A methionine on a helix of the YueH-like protein from Anoxybacillus meets both chains of the antibody Fv designed against it here.

Target sequence: MSKMKIRKTCIHQDSTQQNVYIYENKKEQYIVVAIPYLEWSMHVTYDDFTHIESRLQQSLANVLDEQYVRPLAMKLAQWMREM

Starting Fv: VH: EVQLVESGGGLVKPGGSLRLSCAASGFTFSDYFMHWVRQTPEKRLEWVATIDAVTGTAYFPDSVKGRFTISRDNAKNSLYLQMNSLRAEDTAVYYCAREQIDPDTRLTAGLDVWGQGTTVTVSS VL: DIVMTQTPLSLSVTPGQPASISCKSSQRLEDDDLPAMLNWYLQKPGQSPQLLIYYGSKRFSGVPDRFSGSGSGTDFTLKISRVEAEDVGVYYCMQDFQYPDTFGGGTKVEIK

A model of the two together, with the target as the first chain:
Amino acid sequence: MSKMKIRKTCIHQDSTQQNVYIYENKKEQYIVVAIPYLEWSMHVTYDDFTHIESRLQQSLANVLDEQYVRPLAMKLAQWMREM
Amino acid sequence: EVQLVESGGGLVKPGGSLRLSCAASGFTFSDYFMHWVRQTPEKRLEWVATIDAVTGTAYFPDSVKGRFTISRDNAKNSLYLQMNSLRAEDTAVYYCAREQIDPDTRLTAGLDVWGQGTTVTVSS
Amino acid sequence: DIVMTQTPLSLSVTPGQPASISCKSSQRLEDDDLPAMLNWYLQKPGQSPQLLIYYGSKRFSGVPDRFSGSGSGTDFTLKISRVEAEDVGVYYCMQDFQYPDTFGGGTKVEIK
């Protein structure tokens, strides 16, 4: 079973809202989150979910300045748990 | 009982180095973001460093970036702060702190456990 | 960097009376889908800081219900409904919304 949700958020303090795509495959037990504006995506297995904030921050730090990393990581983590 | 105990503080001359340690007990250390926070003689609190739970990614304010390094040894339940090129303005009580995980949101949320602090004095 | 401004710098309070402490941030500490990333700490004389309130208004486990946090955006308030002798110390607000994390300058609360 699979599902996709599209969320919207500001990435930077003064930006327009951007699409965030969250795909879950329950059979294969993974989530993919993608933000085309950042040309960024991440594949996360259910086993990795326990430390998802840490993993998101590490990955997002490659495409964002430090000041924007933590609020976006927290938001993504929250949305991924809601799937 | 959850406990954090800092050590390694002392008197050091400007330009010197010092390594602080923090021993953790009573919780699964590897699950938590850990922090160093310092309190100046004027009683201002200043965040000094964060290290994440699993990847070892670290964050610092500009005032210490490039001079301080944070590390952890999850097998030893220990957190470290390596301080190099010390300056007079680094004089402070250094606290080790754990960031909680909120039970409802499952997100990081404030510093719920602090050690008793270790004093670093940088003076000629 | 987000600047945190606390007022007043000190309070002298009659036991049993309320106290109110203001914390203003130089930019918003919340997002549409996140709680406010504003924490309150108390440092009692001779002790390390202790967490009172996080997410702007959520009481940490074991904190008496006479402590309450409120506010949103850039304006936050800590209230003590009836100040007790054990509430003496310095109160700090702190934002952990964006790196670098920053603290307010502190508000000293005394009993008169």
């Amino acid at each position: 079973m699979s599902k996709m949700k599209i969320r919207k958020t500001c990435i930077h303090q003064d930006s327009t809202q951007q699409n965030v795509y969250i795909y879950e495959n329950k059979k294969e037990q993974y989530i993919v989150v993608a933000i085309p504006y950042l040309e960024w995506s991440m594949h996360v297995t259910y086993d990795d979910f326990t430390h998802i904030e840490s993993r998101l921050q590490q990955s997002l730090a490659n495409v964002l300045d430090e000041q924007y990393v933590r609020p976006l990581a927290m938001k993504l983590a929250q949305w991924m748990r809601e799937m | 009982e959850v406990q954090l105990v800092e050590s390694g503080g002392g008197l050091v001359k400007p330009g010197g180095s010092l390594r602080l340690s923090c021993a953790a007990s009573g919780f699964t250390f590897s699950d938590y973001f850990m922090h160093w926070v310092r309190q100046t003689p004027e009683k201002r609190l200043e965040w000094v460093a964060t290290i994440d739970a699993v990847t070892g990614t670290a964050y610092f304010p500009d005032s210490v970036k490039g001079r301080f390094t944070i590390s952890r040894d999850n097998a030893k339940n220990s957190l470290y702060l390596q301080m190099n090129s010390l300056r007079a303005e680094d004089t402070a009580v250094y606290y080790c702190a754990r960031e909680q995980i909120d039970p409802d949101t499952r997100l990081t949320a404030g510093l719920d456990v602090w050690g008793q602090g270790t004093t670093v004095t940088v003076s000629s | 960097d987000i600047v945190m401004t606390q007022t007043p710098l000190s309070l002298s309070v009659t036991p049993g009376q309320p106290a109110s402490i203001s914390c203003k941030s130089s930019q918003r500490l919340e997002d549409d889908d996140l709680p406010a990333m504003l924490n309150w700490y108390l440092q009692k004389p001779g002790q390390s800081p202790q967490l009172l309130i996080y997410y702007g208004s959520k009481r940490f486990s074991g904190v008496p219900d006479r402590f309450s946090g409120s506010g949103s955006g850039t304006d936050f308030t800590l209230k003590i409904s009836r100040v007790e002798a054990e509430d003496v110390g310095v109160y700090y607000c702190m934002q952990d919304f964006q790196y670098p994390d920053t603290f307010g300058g502190g508000t000293k609360v005394e009993i008169k």

Structures and the effects of substitutions are all computed, not measured. Binder residues carry H: (heavy chain) or L: (light chain) and are numbered sequentially along each chain. Unprefixed residues, such as that methionine, M74, belong to the target. Each mutant is built on and compared with the incumbent, the best design so far.

## Mutant 1: L:M37Q

If we introduce L:M37Q, does binding go down?

Prediction: No, it goes up, and this mutant becomes the incumbent.

In CDR-L1, glutamine rests against M74 just as methionine does. Elsewhere, H:F33 gains contact with E53, and H:D104 forms a backbone hydrogen bond with R81. A polar side chain of similar length may help the neighbouring loops settle, though the local contact alone does not explain the gain.

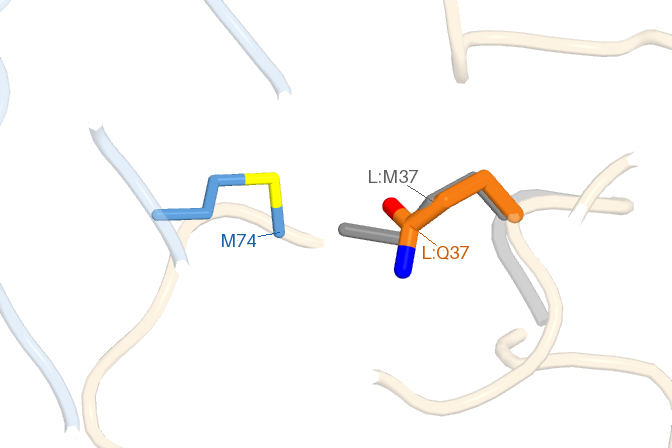
L:M37Q beside M74, with the old side chain gray, the new one orange and the target blue. These views use one predicted model apiece and draw its polar contacts as dashes; a bond that most other predictions lack is treated as absent in the text.

## Mutant 2: H:L107I

Is H:L107I likely to gain or lose affinity?

Prediction: Likely to lose a great deal. The incumbent stays.

This CDR-H3 leucine lies against E53 and M74. With isoleucine, the complex cannot be modelled reliably, so there are no new contacts to read. The two residues are equal in size, which suggests that shape matters: isoleucine branches closer to the backbone.

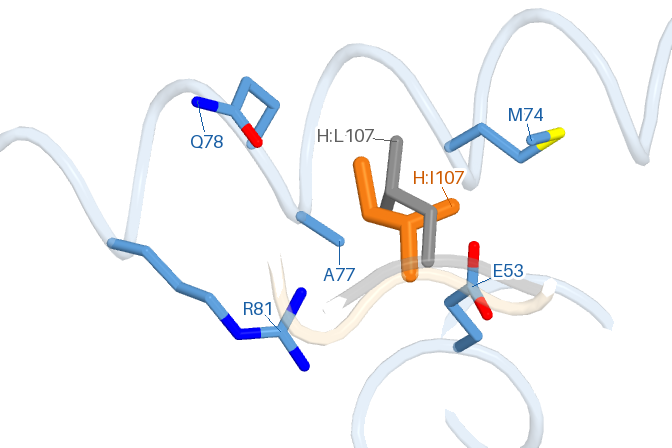
H:L107I with target residues E53, M74, A77, Q78 and R81.

## Mutant 3: L:D31W

Does L:D31W improve, impair or maintain binding?

Prediction: Likely impairs it, so the aspartate is kept.

In CDR-L1, L:D31 forms a salt bridge with K75. Tryptophan instead hydrogen-bonds to T9 and touches C10, I11 and P71. L:D33 takes over the salt bridge but leaves W79 and sits near the like-charged E82, while L:L34 loses P71. The bulky ring probably disturbs the loop more than its new contacts repay.

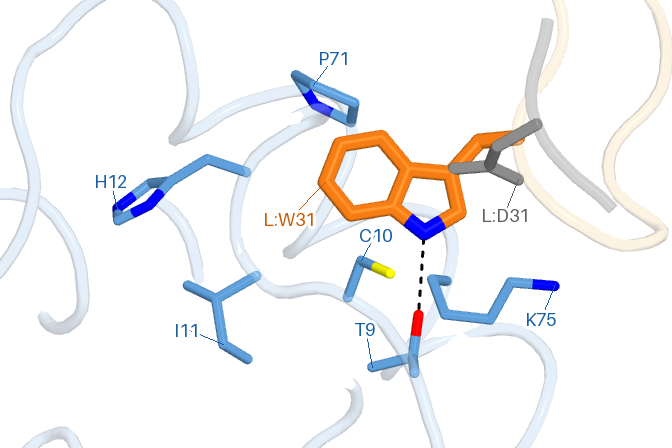
L:D31W with target residues T9, C10, I11, P71 and K75.

## Mutant 4: H:D31N/L:D31W/L:Q37I

If we combine H:D31N/L:D31W/L:Q37I, does binding go down?

Prediction: Yes, it drops sharply, and none is carried forward.

In the incumbent, H:D31 in CDR-H1 hydrogen-bonds to H51, L:D31 pairs with K75, and L:Q37 touches M74. The mutant has no dependable placement on the target. L:D31W is unfavorable alone, but the further loss cannot be assigned to any one substitution.

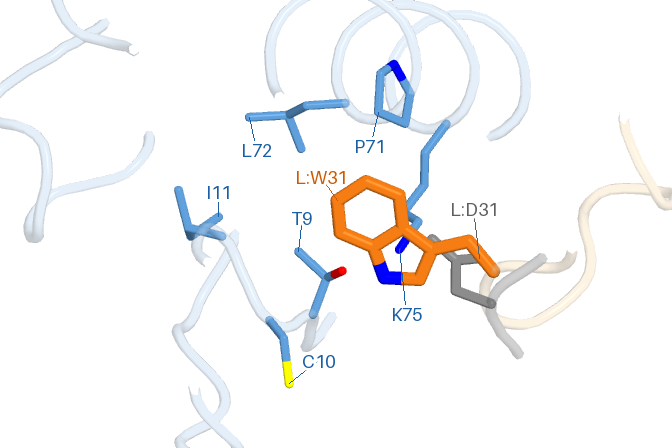
L:D31W in this combination, with target residues T9, C10, I11, P71, L72 and K75.

## Mutant 5: H:A53D

Would H:A53D gain or lose affinity?

Prediction: Likely to gain. It joins L:M37Q in the incumbent.

Alanine at this CDR-H2 position hardly reaches H51 and S54. Aspartate hydrogen-bonds to both and rests against H51. A carboxylate suits histidine and serine donors, apparently enough to outweigh the lost contacts of H:D31 with H51, H:F33 with Q57 and H:D104 with R81.

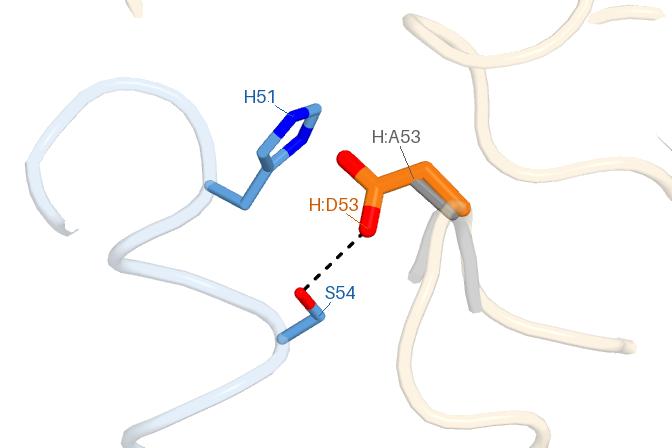
H:A53D with target residues H51 and S54.

## Mutant 6: H:L107Y/L:D31E/L:Q98M

Should H:L107Y/L:D31E/L:Q98M improve, impair or maintain binding?

Prediction: Likely impairs it severely. The incumbent stands.

Tyrosine gives up leucine's contact with E53, lies along M74, A77 and Q78, and hydrogen-bonds to the backbone of M74 and Q78. Glutamate preserves the K75 salt bridge, while methionine in CDR-L3 trades Q67 for Y68 and P71. L:L34 loses P71 and L:D33 loses K75. The larger ring may shift the interface, but no substitution is isolated here.

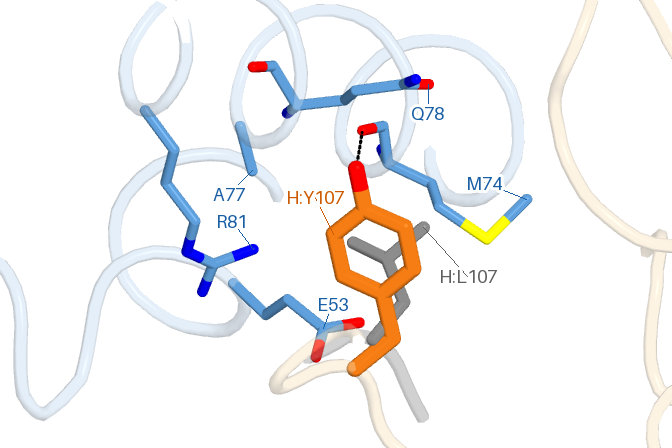
H:L107Y with target residues E53, M74, A77, Q78 and R81.

## Mutant 7: L:R28Y

If we introduce L:R28Y, does binding fall?

Prediction: No, it holds steady, and the incumbent is unchanged.

Neither arginine nor tyrosine at this CDR-L1 position makes lasting contact with the target, which probably explains the tolerance. L:L34 loses contact with K75 at no evident cost.

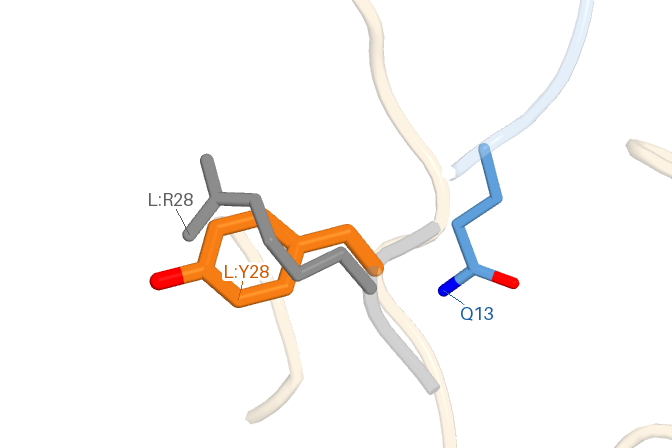
L:R28Y with target residue Q13.

## Mutant 8: L:Q27Y

Is L:Q27Y likely to gain or lose affinity?

Prediction: Likely neither; affinity probably holds. Glutamine stays.

This CDR-L1 glutamine hydrogen-bonds to Q13, whereas tyrosine leans against it. Either one contact replaces the other, or neither contributes much.

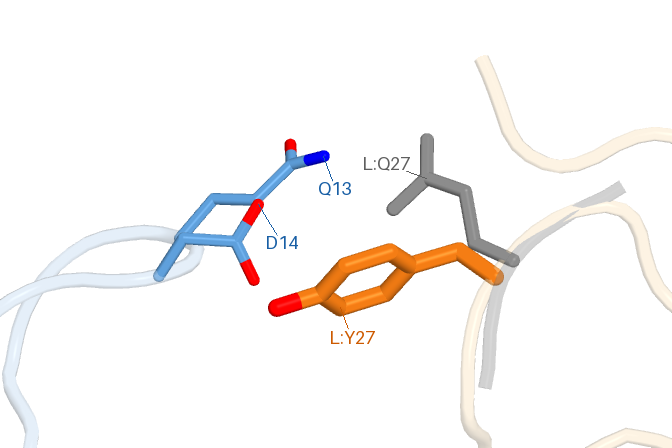
L:Q27Y with target residues Q13 and D14.

## Mutant 9: H:D31N/H:V54H/L:D33K

Does H:D31N/H:V54H/L:D33K improve, impair or maintain binding?

Prediction: Likely impairs it, and all three are set aside.

The heavy-chain positions keep their contacts with H51, marginal for H:N31 and closer for H:H54 in CDR-H2. In CDR-L1, lysine retains the backbone hydrogen bond with Q78 but loses aspartate's packing against K75 and W79. H:F33 also leaves E53. Repulsion from K75 is plausible, though the lysine is not tested alone.

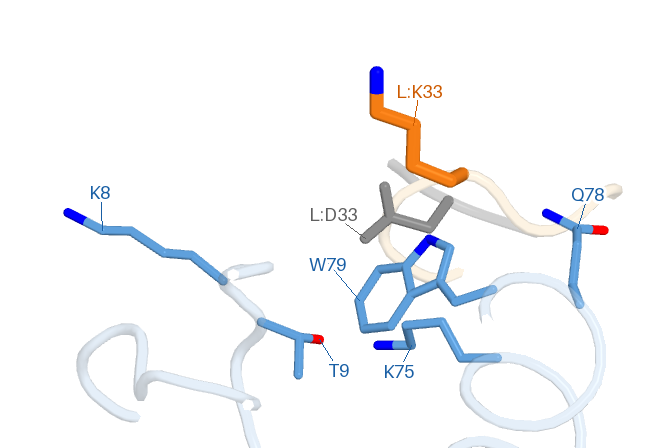
L:D33K with target residues K8, T9, K75, Q78 and W79.

## Mutant 10: H:D53N/L:D33V/L:Q98K

If we make H:D53N/L:D33V/L:Q98K, does binding go down?

Prediction: Yes, it drops steeply. The incumbent remains.

Asparagine keeps the hydrogen bond to S54 but lets go of H51. Valine preserves the contacts with K75, Q78 and W79, and lysine still touches Q67. Elsewhere, H:F33 leaves E53, H:T55 leaves S54 and L:Q27 leaves Q13. Losing H51 may matter, as may making the binder more positive opposite R70 and K75; this mutant cannot separate the causes.

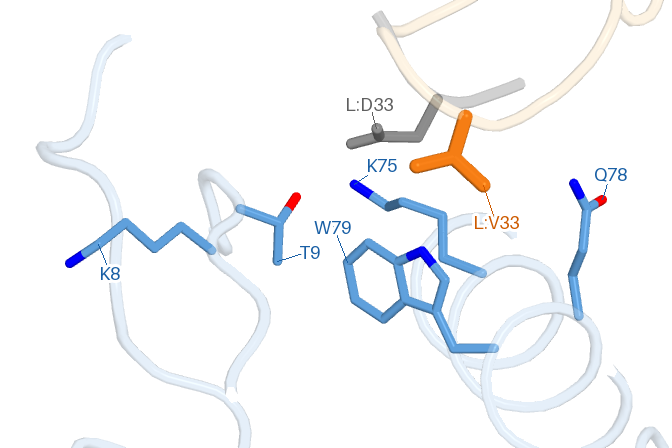
L:D33V with target residues K8, T9, K75, Q78 and W79.

## Mutant 11: H:Y59V

Would H:Y59V gain or lose affinity?

Prediction: Likely to lose, so tyrosine is retained.

From CDR-H2, tyrosine lies against E66 and hydrogen-bonds to Q57. Valine still touches E66 but has neither the reach nor the hydroxyl for Q57. That missing bond probably contributes, along with the lost contacts of H:F33 with E53 and L:Q27 with Q13.

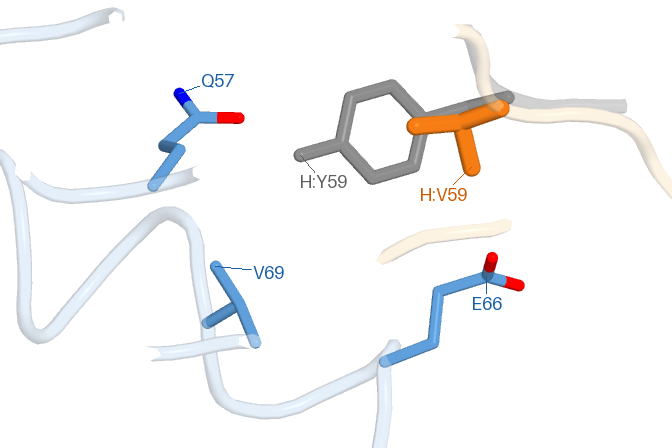
H:Y59V with target residues Q57, E66 and V69.

## Mutant 12: L:L34W

Should L:L34W improve, impair or maintain binding?

Prediction: Likely impairs it greatly. Leucine stays.

This CDR-L1 leucine nestles among P71, M74 and K75. Tryptophan keeps only M74 and adds Q78, while its neighbour L:D33 loses K75, Q78 and W79. The ring seems too large for the space and probably pushes the loop off the helix.

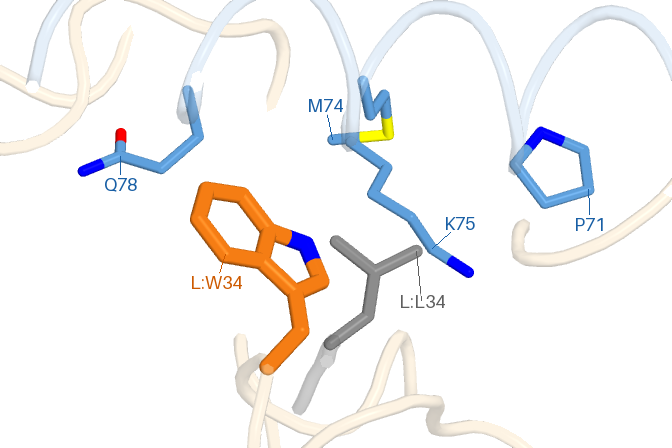
L:L34W with target residues P71, M74, K75 and Q78.

## Mutant 13: H:D52L/H:R106K/L:D96S

If we introduce H:D52L/H:R106K/L:D96S, does binding fall?

Prediction: No, it rises, and all three enter the incumbent.

Leucine in CDR-H2 keeps contact with S54 and adds Q57. Lysine in CDR-H3 still touches R81, without arginine's close approach of like charges. Serine in CDR-L3 gives up a backbone hydrogen bond and only grazes R70, which now forms a salt bridge with H:E99 and a hydrogen bond with H:T108. H:T55 also gains a hydrogen bond to S54. Better packing, less repulsion and new partners for R70 could each help, but their shares are unknown.

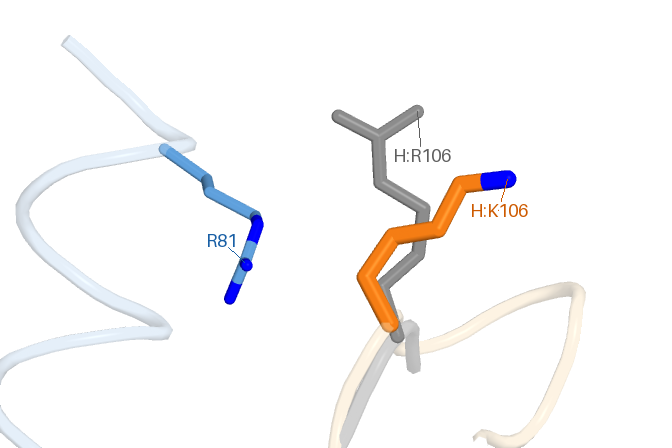
H:R106K with target residue R81.

## Mutant 14: H:T105V

Is H:T105V likely to gain or lose affinity?

Prediction: Likely neither, and the incumbent keeps its place.

Threonine and the similarly shaped valine both merely brush R81 from CDR-H3, so the hydroxyl appears dispensable. A new backbone hydrogen bond between H:K106 and R81 brings no clear benefit.

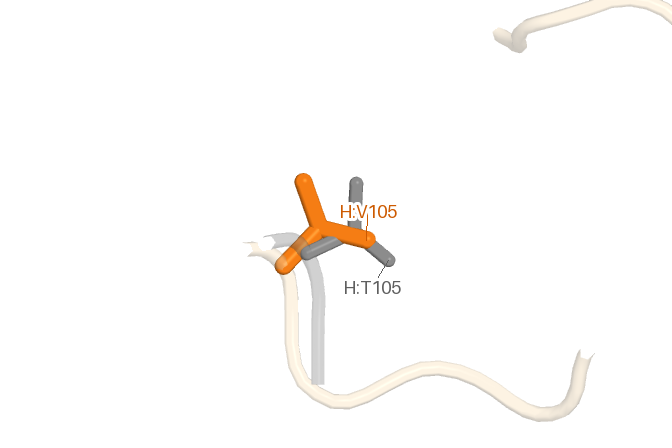
H:T105V, with no target residue near enough to draw.

## Mutant 15: L:Q98L

Does L:Q98L improve, impair or maintain binding?

Prediction: Likely maintains it. The substitution is not adopted.

Leucine exchanges glutamine's contact with Q67 for hydrophobic packing against Y68 and P71. Meanwhile R70 loses H:E99 and H:T108, and Q13 loses L:Q27. The gains and losses may cancel.

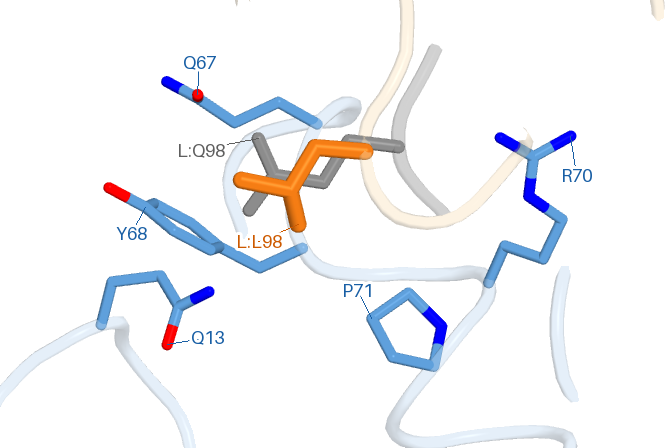
L:Q98L with target residues Q13, Q67, Y68, R70 and P71.

## What the target wants

The best design is mutant 13, carrying H:D52L/H:A53D/H:R106K/L:M37Q/L:D96S. Its interface is confidently modelled, and it is predicted to bind far better than the start.

Final Fv: VH: EVQLVESGGGLVKPGGSLRLSCAASGFTFSDYFMHWVRQTPEKRLEWVATILDVTGTAYFPDSVKGRFTISRDNAKNSLYLQMNSLRAEDTAVYYCAREQIDPDTKLTAGLDVWGQGTTVTVSS VL: DIVMTQTPLSLSVTPGQPASISCKSSQRLEDDDLPAQLNWYLQKPGQSPQLLIYYGSKRFSGVPDRFSGSGSGTDFTLKISRVEAEDVGVYYCMQSFQYPDTFGGGTKVEIK

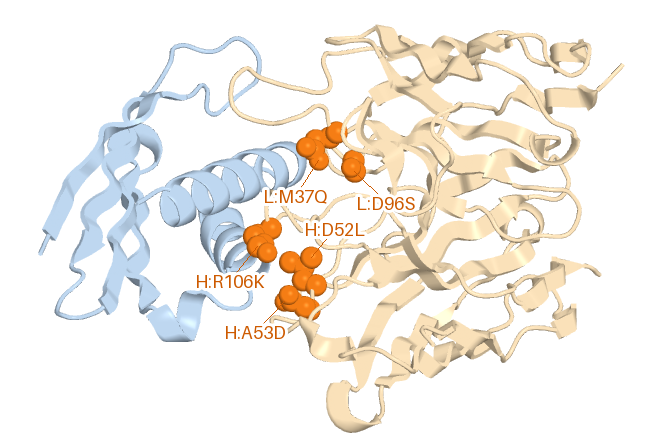
The final complex, with the target pale blue, the binder pale orange and side chains changed from the start as orange spheres.

Around M74, the predictions favor medium-sized side chains: the leucines H:L107 and L:L34, and the polar L:Q37. Along H51, S54 and Q57, they favor hydrogen bonding from the carboxylate of H:D53 and the hydroxyl of H:Y59. The modelled interface also pairs charges: L:D31 with K75, H:E99 and L:D101 with R70, and H:K65 with E66. H:L52, H:K106 and L:S96 are supported only as a set, while L:Q27, L:R28, L:Q98 and H:T105 each tolerate the substitution tried alone.

The predictions disfavor tryptophan in place of L:D31 or L:L34, isoleucine in place of H:L107, and shortening H:Y59 to valine. Less certainly, since the evidence comes from combinations, they argue against tyrosine in place of H:L107 and against removing the negative charge of L:D33 beside K75.